Scientist: The target is an HTH luxR-type domain-containing protein, and the binder is a nanobody.

Target: MNLKDEKILSAWEEKQSITGVHKITGYNWQQIAKVLSTYGIVANDTHEIILNLYDRGKNAKEISKITGYAETTVHAYLPRVRPAYNENISENAKRIKKYRQNK

Starting nanobody: DVQLQASGGGSVQAGGSLRLSCVASQNISVLNIMGWYRQVPGSQRERVALIKVEVPLYAGSVEGRFTISRDNAKNSIYLQMNNLKPEDSAVYYCRADVGRDYWGQGTQVTVSS

Predicted complex (target, then binder):
Amino acid sequence: MNLKDEKILSAWEEKQSITGVHKITGYNWQQIAKVLSTYGIVANDTHEIILNLYDRGKNAKEISKITGYAETTVHAYLPRVRPAYNENISENAKRIKKYRQNK
Amino acid sequence: DVQLQASGGGSVQAGGSLRLSCVASQNISVLNIMGWYRQVPGSQRERVALIKVEVPLYAGSVEGRFTISRDNAKNSIYLQMNNLKPEDSAVYYCRADVGRDYWGQGTQVTVSS
């Protein structure tokens, strides 16, 4: 885990919002969203919508077409590396369940 | 500014159905998130359902029983609530996110056992 990721995750534990993490760390929202997604954190409703489609096997281009989010926005909310399909379903389901419980 | 008017609440026995409507004062793009939330006194408002374009999301407790839909010609969203349970009793609020959140005044749903 690099220093940027550590700073973002620490700030997330305290602030629980992308805006709050931005204020503490100075990283832009795209950098923050990417790190949160990579470490299994669902940050907001947009993130959950995108991950639901990603979990069903949609790629960023398809998600953009389906949802109307810009492809760059979709990419920001996706993890750096896609897990194996069965792993992805399990991990995304855990992320969504945790987000719903804490909402 | 957007005004949202929620309606369709009422009293119903467990197992019954209700359909909520939310009318916006102006056209809202399908690209904007709209949805339904509910609140019981003394609790935080909780998300029930959202819709973006044609993609719905549901709370786990209502999935399979509730359906969110949208009619752009009428500037409206709906919540079809089937197989209602006493724990579904709450004030239901509609929401529109158009760069900021707008909320309706709410409509009461009461489900008796």

What is the site like?

Colleague: It is mostly helical, with acidic D45 and E48 beside hydrophobic I49, and a nearby stretch from T67 to Y69. Numbering is sequential along each chain, not by an antibody scheme. All structures and outcomes here are computed predictions, not measurements. Each round changes the template, meaning the best design so far.

Scientist: For the nanobody's R95A variant, in which direction does binding change?

Colleague: Sharply downward, as predicted. R95 in CDR3 forms a salt bridge with the target's D45. Alanine cannot, and the variant finds no reliable placement, so that charge pair probably anchors the complex.

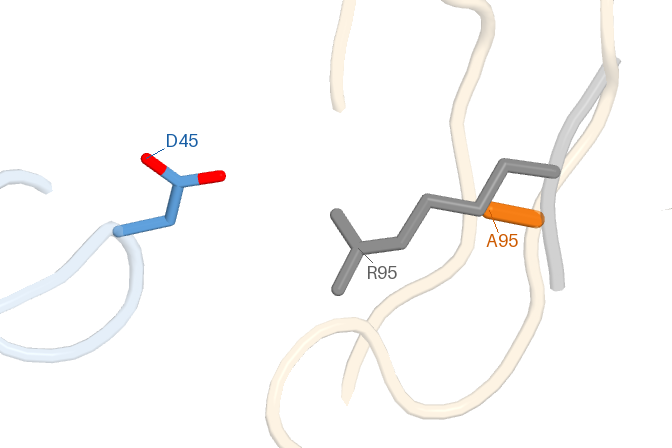
R95A beside target D45, with the old side chain gray, the new one orange and target residues blue. In every panel, a dashed line is a polar contact in that particular model; the text follows the consensus of the predictions, so the two can differ.

Scientist: L57F: good idea or bad idea for binding?

Colleague: Bad idea; predicted binding drops. L57 in CDR2 rests against the target's E48, I49 and N52. With phenylalanine the pose becomes uncertain, perhaps because a rigid ring fits that helix surface less well.

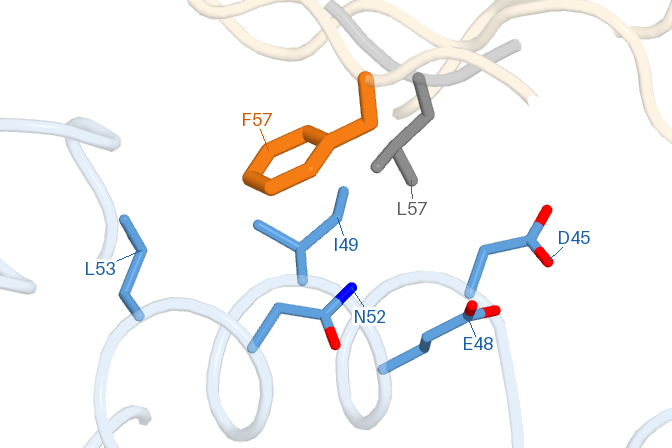
L57F with target D45, E48, I49, N52 and L53.

Scientist: Which way does affinity move with V98A?

Colleague: Downward in the prediction, with no dependable pose. V98 in CDR3 has no consistent target contact to lose, so the contacts don't explain it.

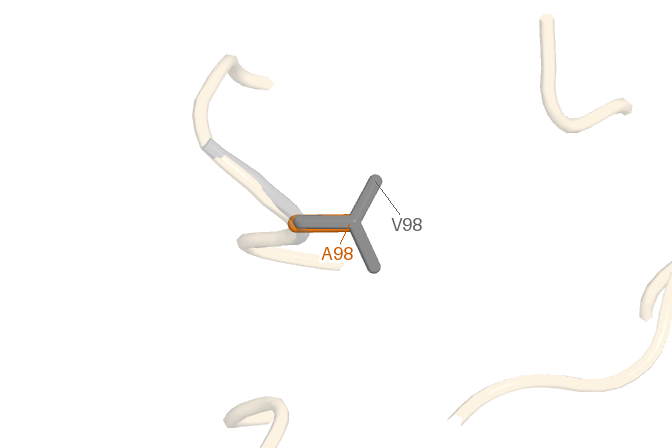
V98A laid onto the earlier pose, with no target residue close enough to draw.

Scientist: Describe the change in predicted affinity from L31V/Y58E.

Colleague: Predicted affinity falls steeply. In the template, L31 in CDR1 touches the target's G68, and Y58 in CDR2 has a backbone hydrogen bond to the target's R100. The variant has no settled position. Shortening the leucine or losing the aromatic ring could each be responsible.

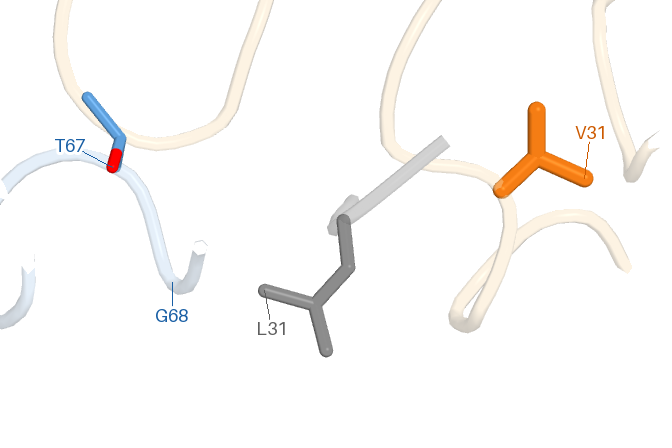
L31V laid onto the earlier pose, with target T67 and G68.

Scientist: I need a binder at least as good as the template. Does V30P/D97A clear that bar?

Colleague: It roughly matches it in the prediction. Neither position 30 in CDR1 nor 97 in CDR3 engages the target steadily, before or after, which may explain the tolerance. The template stays.

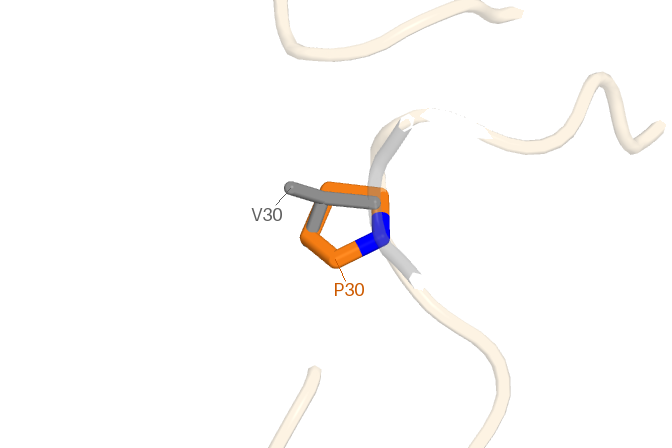
V30P, with no target residue close enough to draw.

Scientist: Does L50F/V53I strengthen, weaken or preserve binding?

Colleague: Weakens it, by this estimate. In CDR2, L50 lies against the target's D45 and V53 against its T67. Both replacements add bulk, and the pose becomes unreliable. Crowding is plausible, but could come from either.

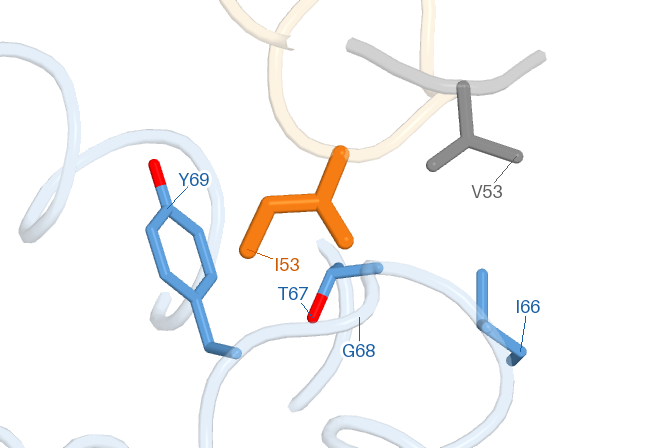
V53I laid onto the earlier pose, with target I66, T67, G68 and Y69.

Scientist: What direction does binding take with I33A/K52L?

Colleague: Predicted binding deteriorates greatly. I33 in CDR1 meets the target's I49, while K52 in CDR2 lies along I49, T67 and Y69. The variant cannot be placed with confidence. Alanine offers less hydrophobic surface and leucine lacks lysine's reach and charge, but their effects can't be separated.

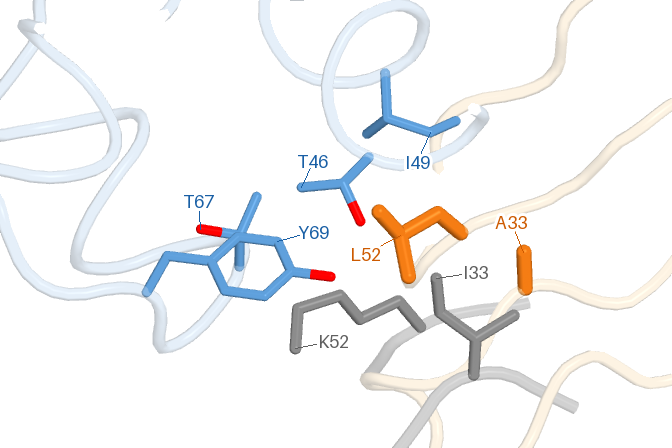
I33A/K52L with target T46, I49, T67 and Y69.

Scientist: Is L31Y/R95S a good idea?

Colleague: A very bad one for predicted binding, with no trustworthy pose. A large ring replaces the leucine by the target's G68, and serine cannot keep the salt bridge to D45. Given R95A, losing arginine could be enough, so this says little about tyrosine.

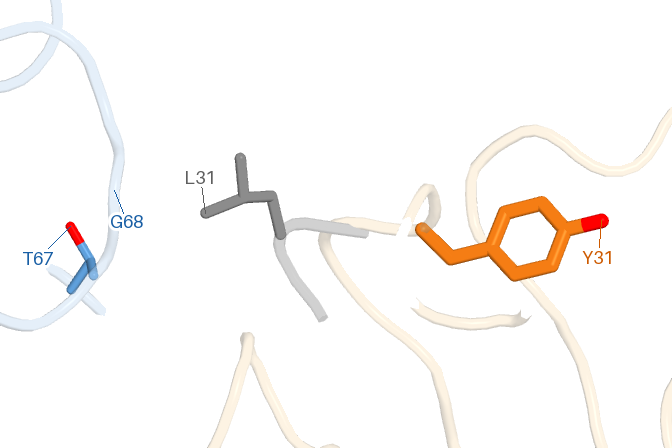
L31Y laid onto the earlier pose, with target T67 and G68.

Scientist: Where does affinity go with V53K/P56E?

Colleague: Upward, as modelled. K53 keeps valine's contact with the target's T67 and adds a hydrogen bond to the backbone of K65. Position 56, also in CDR2, makes no steady contact either way. The nanobody's L50 and V55 now reach the target's I49, suggesting the loop seats better, though neither replacement can take sole credit. This becomes the template.

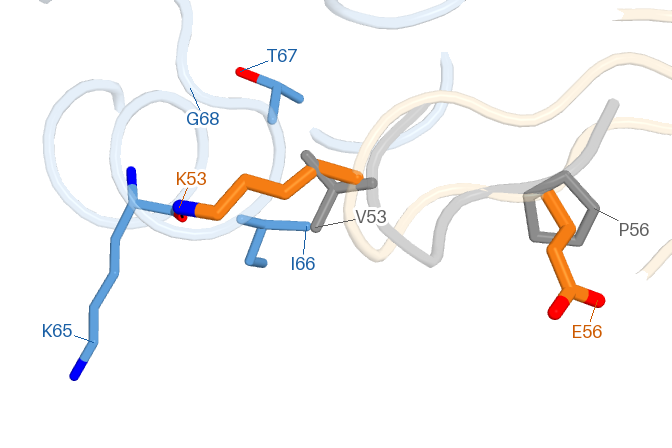
V53K/P56E with target K65, I66, T67 and G68.

Scientist: How does predicted affinity respond to I33K?

Colleague: It falls a long way. Isoleucine sits against the target's I49, and with lysine no clear pose emerges. This template may be unable to accommodate a charge in place of that hydrophobic contact.

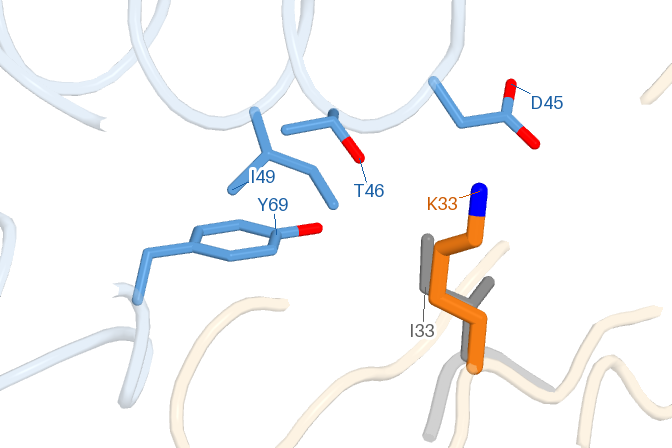
I33K laid onto the earlier pose, with target D45, T46, I49 and Y69.

Scientist: Is K53Y at least as good as the template?

Colleague: No, it is predicted to fall far short. Lysine's contacts with the target's K65 backbone and T67 give way to an uncertain placement. A bulky ring may not fit where a flexible chain does.

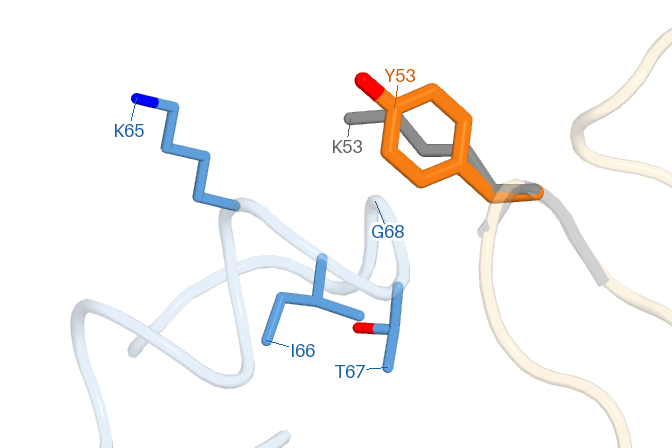
K53Y laid onto the earlier pose, with target K65, I66, T67 and G68.

Scientist: What's your best estimate for K53A?

Colleague: It strengthens binding greatly, by this estimate. A53 gives up lysine's contacts with the target's K65 and T67 and nestles against I66. Meanwhile the nanobody's L31 gains T67, and V55 gains N52 and L53. A small side chain seems to let the loops settle closer, outweighing the lost hydrogen bond. This is the new template.

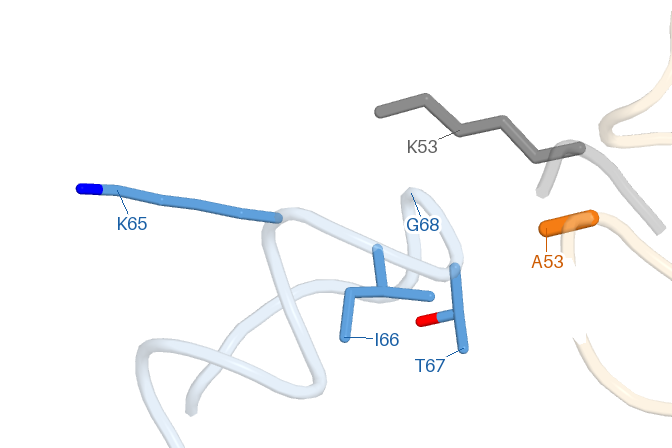
K53A with target K65, I66, T67 and G68.

Scientist: Does binding shift in either direction with A59E?

Colleague: No real change is predicted. This CDR2 position has no lasting target contact as alanine or glutamate, so the charge presumably finds no partner. The template keeps A59.

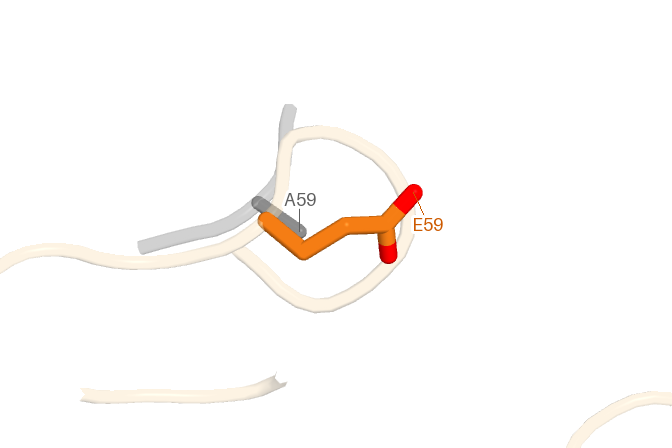
A59E, with no target residue close enough to draw.

Scientist: And V55F, good idea or bad?

Colleague: Bad; expected binding drops. Phenylalanine touches the same target residues as valine: I49, N52 and L53. But the nanobody's L31 loses T67, L50 loses D45, and A53 slips from I66 to T67. Although its E54 gains a backbone-to-backbone hydrogen bond with I66, the ring appears to push its neighbors out of place.

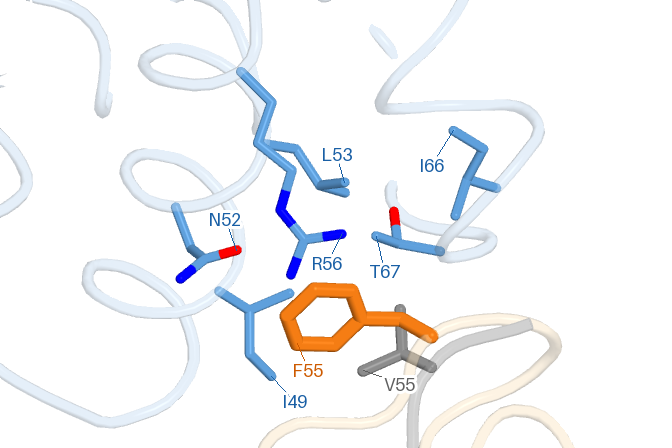
V55F with target I49, N52, L53, R56, I66 and T67.

Scientist: Which way does L31Q/I33K move affinity?

Colleague: Predicted affinity stays about where it is. Q31 retains leucine's contact with the target's T67 and hydrogen-bonds to the backbone of K65 and I66. K33 trades the I49 contact for a salt bridge with D45. Since I33K alone does so poorly earlier, Q31 or the template's A53 may be compensating. Neither replacement is carried forward.

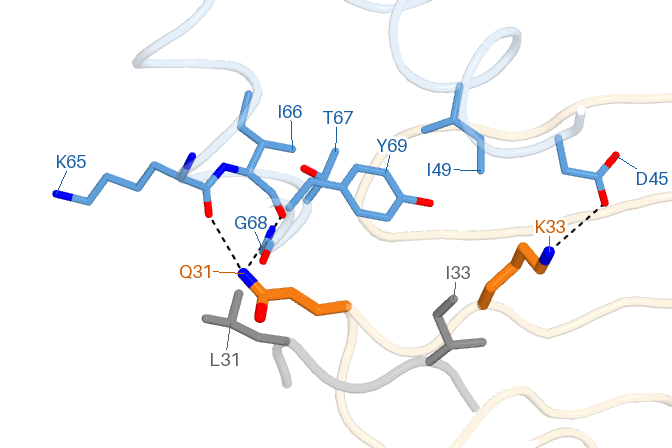
L31Q/I33K with target D45, I49, K65, I66, T67, G68 and Y69.

Scientist: What happens to predicted affinity with L50R?

Colleague: It falls heavily. Arginine forms salt bridges with the target's D45 and E48, and the nanobody's R47 now touches the target's K103, but leucine's snug contact with D45 and I49 is gone. R47 and R95 already serve that acidic patch in the template, so another arginine may crowd positive charges together while sacrificing hydrophobic contact.

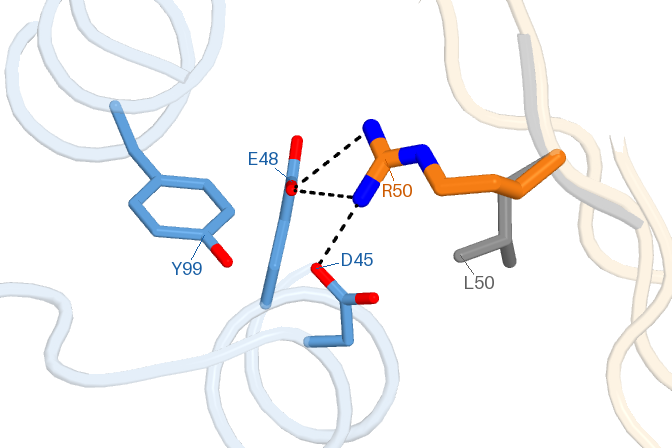
L50R with the old binder laid onto the new pose, showing target D45, E48 and Y99.

Scientist: Which design comes out best overall?

Colleague: The one carrying V53A/P56E relative to the start. It is predicted to bind far better, with a moderately confident interface.

Final nanobody: DVQLQASGGGSVQAGGSLRLSCVASQNISVLNIMGWYRQVPGSQRERVALIKAEVELYAGSVEGRFTISRDNAKNSIYLQMNNLKPEDSAVYYCRADVGRDYWGQGTQVTVSS

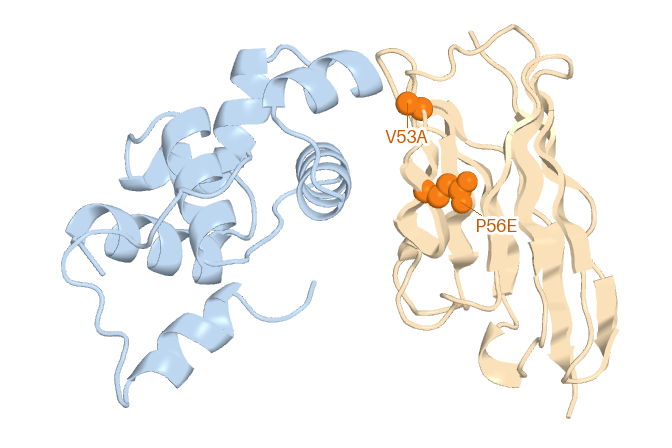
The final complex, with the target pale blue, the binder pale orange and side chains that differ from the start as orange spheres.

Scientist: So what does this target want from a binder?

Colleague: The predictions favor positive charge at its acidic patch: R95 for D45, and framework R47, never varied here, for D45 and E48. Around the target's I49, they favor aliphatic side chains at binder positions 33, 50, 55 and 57. The nanobody's K52 spans I49, T67 and Y69 and hydrogen-bonds to the T67 backbone, while L31 meets T67. Position 53 does best small, with alanine joining E54 against the target's I66.

They disfavor removing R95, trimming V98 to alanine, placing arginine at 50, or putting aromatic rings at 53, 55 or 57. Lysine at 33 is risky and depends on context. On this surface, close fit appears to matter more than extra hydrogen bonds or salt bridges.